# Fitting a nanobody to an acyl-CoA thioesterase

The surface this nanobody covers is mostly helical, mixing hydrophobic and charged side chains, with a little strand and loop alongside. It belongs to an acyl-CoA thioesterase from Flavobacteriales. All structures and binding outcomes here are computer predictions, not measurements.

Target sequence: MLELKIRLDWSEMDMFQHINNVSYFKFAQANRINILERVGLQKSFAESGVGPTLAHTECDFKKELSFPGNVIIRSTIKEIKNTSFVIQHQFYNDNDELCANAMDVIVVYDYENGKKECIPTEIREELEKL

Starting nanobody: QVQLVESGGGSVQAGGSLRLSCAASGNTVSNLYMGWFRQGPGKEREGVASIFSAFGFIYYTDSVKGRFTISQDNAKNTIYLQMNSLKPEDTAMYFCAGIDYRRATSFKPENMAYWGRGTQVTVSS

Numbering runs sequentially along each chain, without an antibody scheme. At the start, nanobody Tyr33 (CDR1), Phe52 and Phe57 (CDR2) gather around target Phe45. Nanobody Tyr59 lies against target Lys43, Ala46 and Glu47, while CDR3 reaches target Ala46, Ser48 and Glu112.

Every replacement is in the nanobody, and each mutant is built on and compared with the best design so far, the template.

## CDR2 and CDR3 along the helical face

If I change Tyr59 to Phe and Ser106 to Ile, does predicted binding go down? Prediction: yes, sharply. The mutant has no reliable placement on the target. Phe lacks the hydroxyl for a hydrogen bond to target Glu47, and Ile adds bulk beside target Ser48, so either could be responsible.

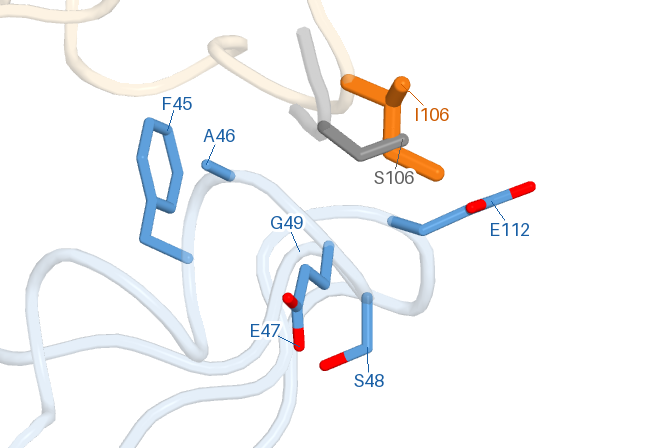
Ser106 to Ile near target Ser48 and Glu112, with the old side chain gray, the new one orange and target residues blue. Throughout, dashed lines are the polar contacts of just the one model drawn; only those that persist from model to model count as bonds in the text.

If Phe107 to Leu is the only difference, does modelled binding stay the same? Prediction: yes, roughly, and the template is unchanged. Both residues rest on target Ala46 and make a backbone-to-backbone hydrogen bond with it, so the ring seems dispensable.

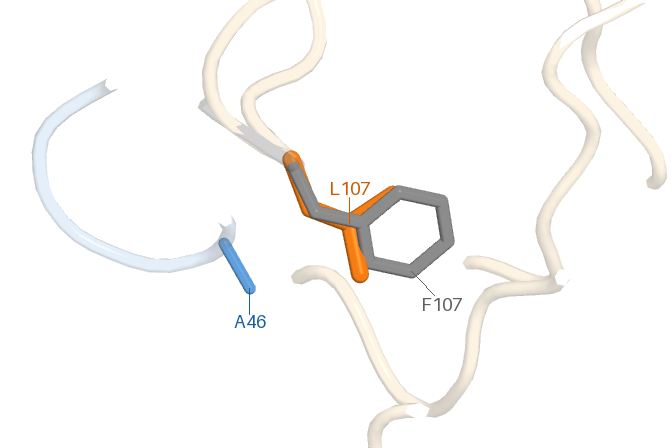
Phe107 to Leu beside target Ala46.

Would you expect a stronger or weaker binder from Ser106 to His? Prediction: much weaker. Serine fits against target Ser48, whereas the mutant finds no convincing bound arrangement. A ring may be too large for this spot.

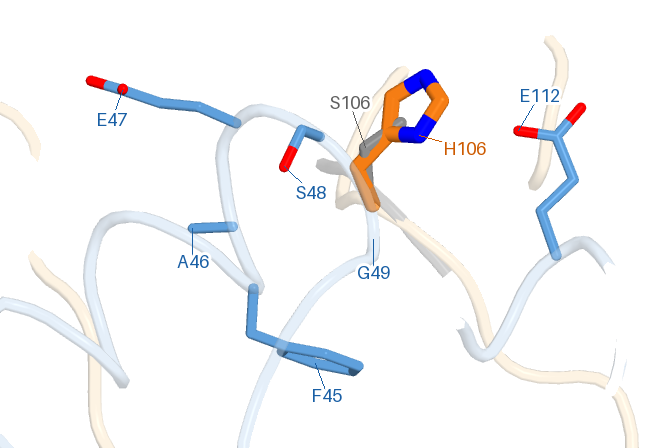
Ser106 to His near target Glu47, Ser48 and Gly49.

If I introduce Phe52 to Asn and Tyr59 to Leu, does computed binding drop? Prediction: yes, steeply. The docking becomes uncertain. Aromatic contacts with target Phe45 and the neighbouring helix surface are removed together, so their effects cannot be separated.

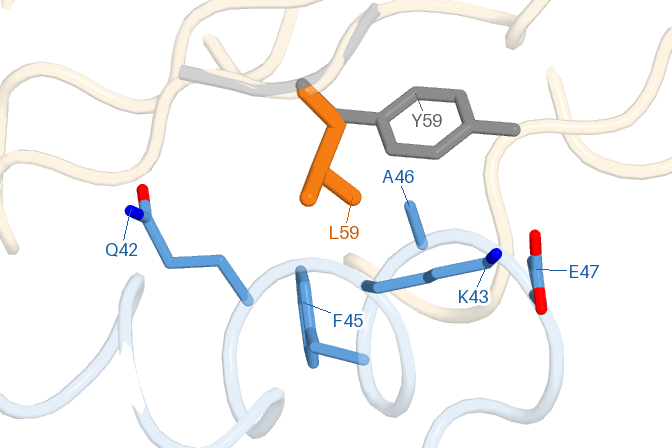
Tyr59 to Leu, laid onto the template's pose, near target Lys43, Ala46 and Glu47.

## Around target Phe45 and Tyr111

With Gly56 to Phe and Thr105 to Gly, does predicted binding hold steady? Prediction: no, it falls a long way. No dependable complex emerges. Phe may crowd a spot where glycine only grazes target Ile33 and Gln42, while losing threonine removes a side chain that meets target Glu112.

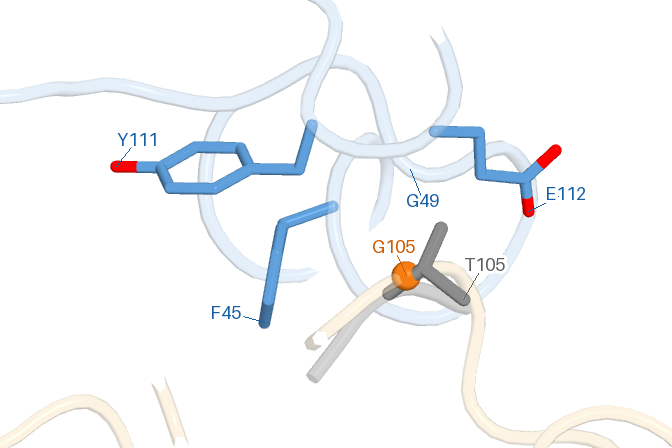
Thr105 to Gly near target Tyr111 and Glu112.

Do Phe52 to Leu and Phe55 to Met make a stronger or weaker modelled binder? Prediction: stronger, and both enter the template. Leu52 keeps the contact with target Phe45. Met55 brushes target Ile33 and Tyr111, as Phe does, and now Pro52 too. Slimmer hydrophobic side chains may settle more easily, but such similar contacts explain little.

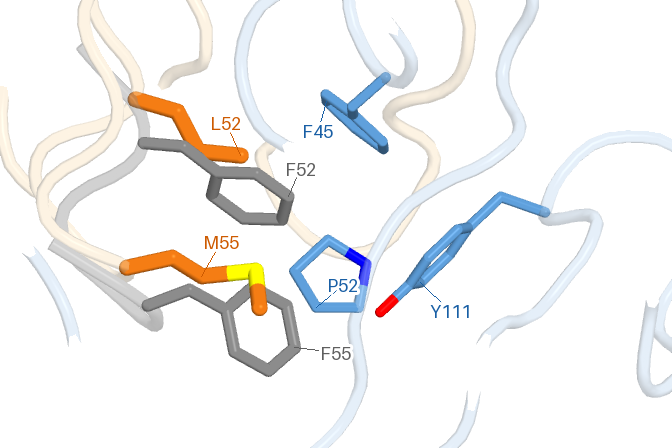
Phe52 to Leu and Phe55 to Met with target Phe45, Pro52 and Tyr111.

If I change Thr105 to Trp and Ser106 to Thr, does expected binding go down? Prediction: yes, by a lot. In the template, Thr105 lies on target Tyr111 and Glu112, and Ser106 on target Ser48. Enlarging both leaves the binding mode unresolved, perhaps through crowding.

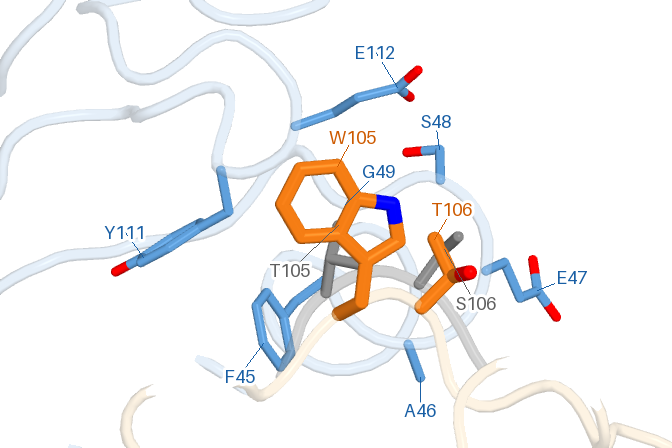
Thr105 to Trp and Ser106 to Thr near target Ser48, Tyr111 and Glu112.

Does Ser50 to Ala alone leave computed binding unchanged? Prediction: no, it decreases. Neither residue makes lasting contact with the target, but nanobody Tyr59 loses its hydrogen bond to target Glu47. The serine may help position that tyrosine.

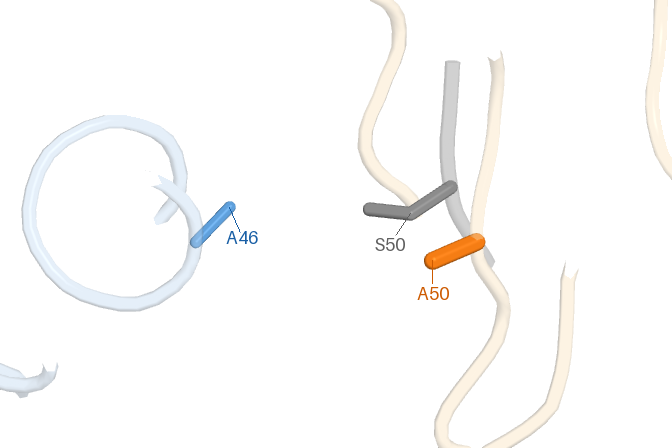
Ser50 to Ala with target Ala46.

## The CDR3 edge and the CDR2 strand

Would you expect Asn111 to Arg to strengthen or weaken binding? Prediction: strengthen it, and Arg joins the template. Asn has no stable target contact, whereas the longer, positive Arg forms a salt bridge with target Glu112. Nanobody Lys108 gains a bridge to the same glutamate, and Ser106 leaves target Ser48 and hydrogen-bonds to that glutamate too.

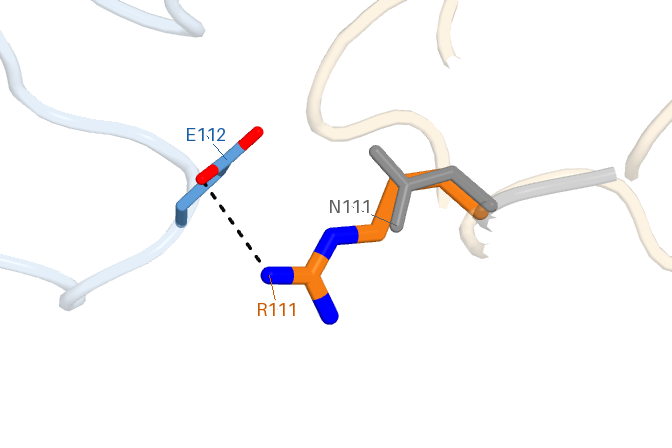
Asn111 to Arg beside target Glu112.

If I change Phe57 to Ser, does predicted binding fall? Prediction: yes, it drops. The ring's packing against target Leu36, Gln42, Phe45 and Pro52 gives way to a hydrogen bond with Gln42, apparently a poor trade. Nanobody Ile58 also loses its backbone hydrogen bond to that glutamine.

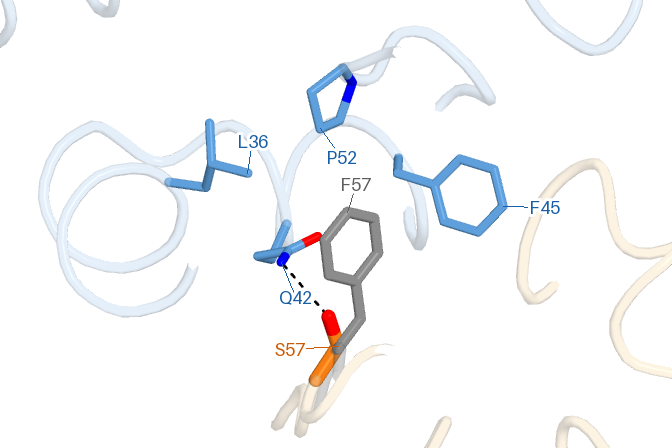
Phe57 to Ser among target Leu36, Gln42, Phe45 and Pro52.

With only Thr105 to Tyr, does modelled binding stay level? Prediction: no, it declines. Both residues sit against target Tyr111 and Glu112, but nanobody Lys108 loses its salt bridge. The larger ring may disturb the charged cluster.

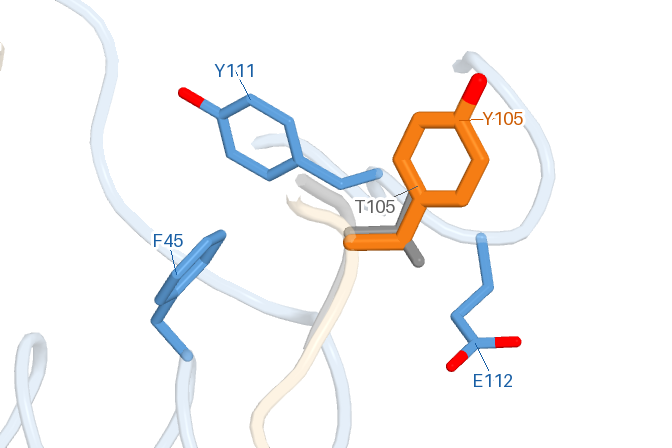
Thr105 to Tyr with target Phe45, Tyr111 and Glu112.

Is a mutant with Ile58 to Phe and Arg111 to His expected to be stronger or weaker? Prediction: weaker. Phe58 keeps the backbone bond to target Gln42 and adds packing on target Ile33 and Glu37. His111, however, only skims target Glu112, and nanobody Lys108 and Ser106 lose their bonds to it, with the serine returning to target Ser48. Those losses probably outweigh the added packing.

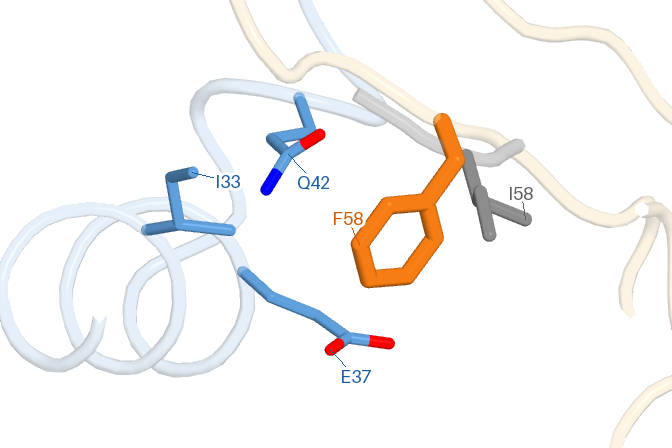
Ile58 to Phe with target Ile33, Glu37 and Gln42.

If I introduce Lys108 to Tyr, does computed binding go down? Prediction: yes, greatly. Tyr leans on target Glu47 and hydrogen-bonds to its backbone, but the salt bridge to target Glu112 is gone. Elsewhere, nanobody Met55 settles on target Tyr111 and Phe57 slips off target Gln42. The new contacts seem unable to replace the charge pair.

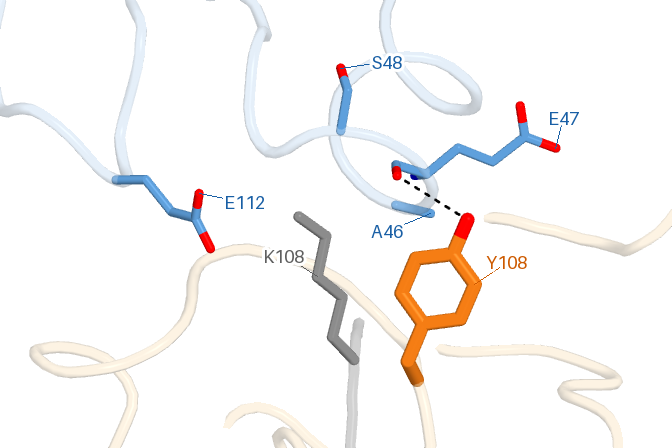
Lys108 to Tyr near target Glu47 and Glu112.

Do Tyr59 to Ser and Ser106 to Gln leave predicted binding intact? Prediction: no, it falls sharply. The nanobody can no longer be placed with confidence. Ser59 is probably too short to cover the target helix, and Gln106 may be too long to fit against target Glu112.

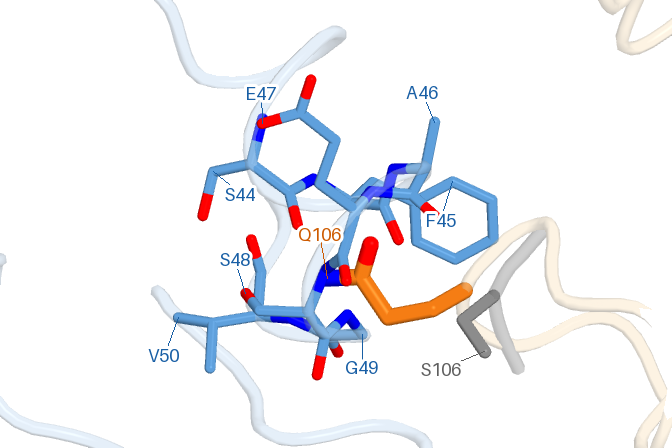
Ser106 to Gln, laid onto the template's pose, near target Glu47, Ser48 and Gly49.

Does Ser106 to Pro give a stronger or weaker modelled binder? Prediction: far weaker. Pro touches target Ser48, Gly49 and Glu112 but cannot donate serine's hydrogen bond. The loop appears to shift: nanobody Ala104 meets target Phe45 and Tyr111, while nanobody Thr105 loses its packing and Lys108 its salt bridge.

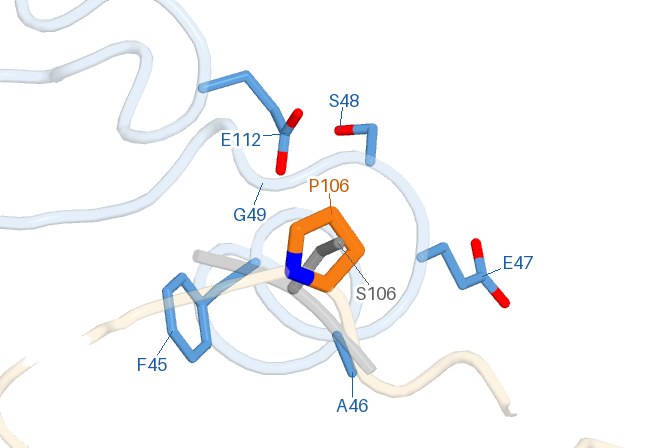
Ser106 to Pro near target Ser48, Gly49 and Glu112.

## The outskirts of the interface

If I change Asp100 to Pro and Tyr101 to Ala, does expected binding drop? Prediction: no, it holds about steady, and neither is carried forward. These positions make no persistent target contact before or after.

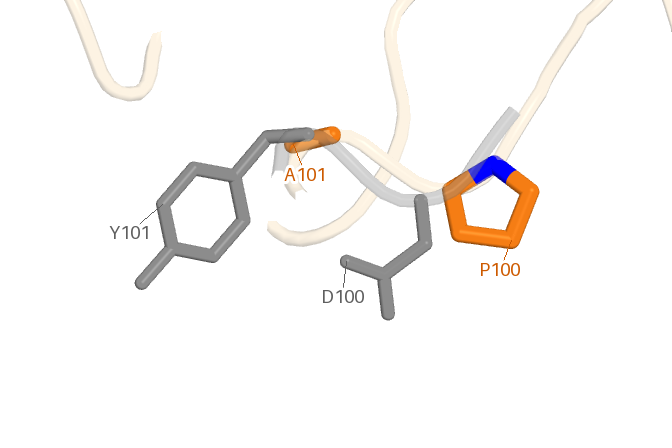
Asp100 to Pro and Tyr101 to Ala, with no target residue near enough to draw.

With Tyr101 to Ala and Arg102 to Glu, does computed binding remain the same? Prediction: no, it increases, and both enter the template. Neither position steadily touches the target in either design, so contacts do not explain the gain. Without a single-replacement mutant, the credit stays with the pair.

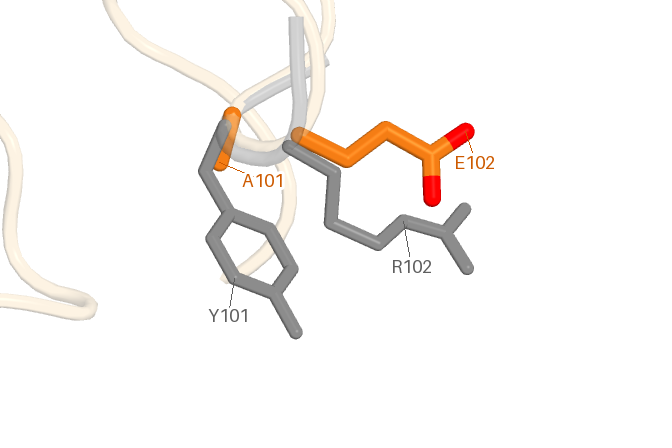
Tyr101 to Ala and Arg102 to Glu, with no target residue close enough to show.

Would you expect Gly56 to Lys to bind more strongly or more weakly? Prediction: neither; it is comparable, and Gly stays. Glycine's glancing contact with target Ile33 and Gln42 becomes packing on target Gln29 and Ile33, with no evident benefit.

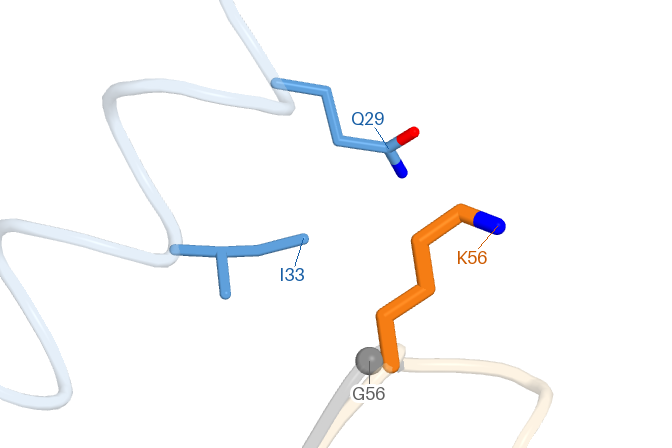
Gly56 to Lys beside target Gln29 and Ile33.

## The whole interface

The best design overall carries Phe52 to Leu, Phe55 to Met, Tyr101 to Ala, Arg102 to Glu and Asn111 to Arg. It is predicted to bind far better than the start, with a confidently modelled interface.

Final nanobody: QVQLVESGGGSVQAGGSLRLSCAASGNTVSNLYMGWFRQGPGKEREGVASILSAMGFIYYTDSVKGRFTISQDNAKNTIYLQMNSLKPEDTAMYFCAGIDAERATSFKPERMAYWGRGTQVTVSS

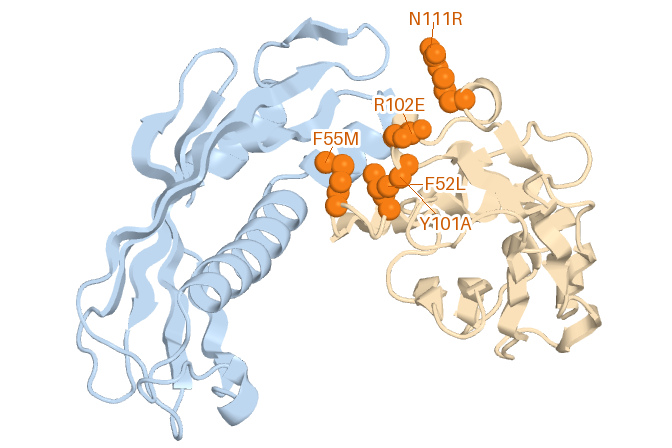
The final complex, with the target pale blue, the nanobody pale orange and side chains that differ from the start as orange spheres.

The predictions favor a hydrophobic cover over target Phe45, made from nanobody Tyr33, the Phe57 ring and a residue such as Leu at 52. Along the helix, they favor keeping nanobody Tyr59 on target Glu47, with Ser50 in apparent support, although Tyr59 is never replaced alone. Nanobody positions 58 and 107 supply backbone hydrogen bonds, and 107 accepts Leu or Phe. Framework Asp62 and Lys65 pair with target Lys43 and Glu37, respectively.

Around target Glu112, the predictions favor positive side chains at nanobody 108 and 111, with compact Thr105 and Ser106 beside them. They disfavor enlarging that small pair, putting proline at 106, shrinking Phe57 to a polar residue, or giving up the salt bridges in exchange for extra packing.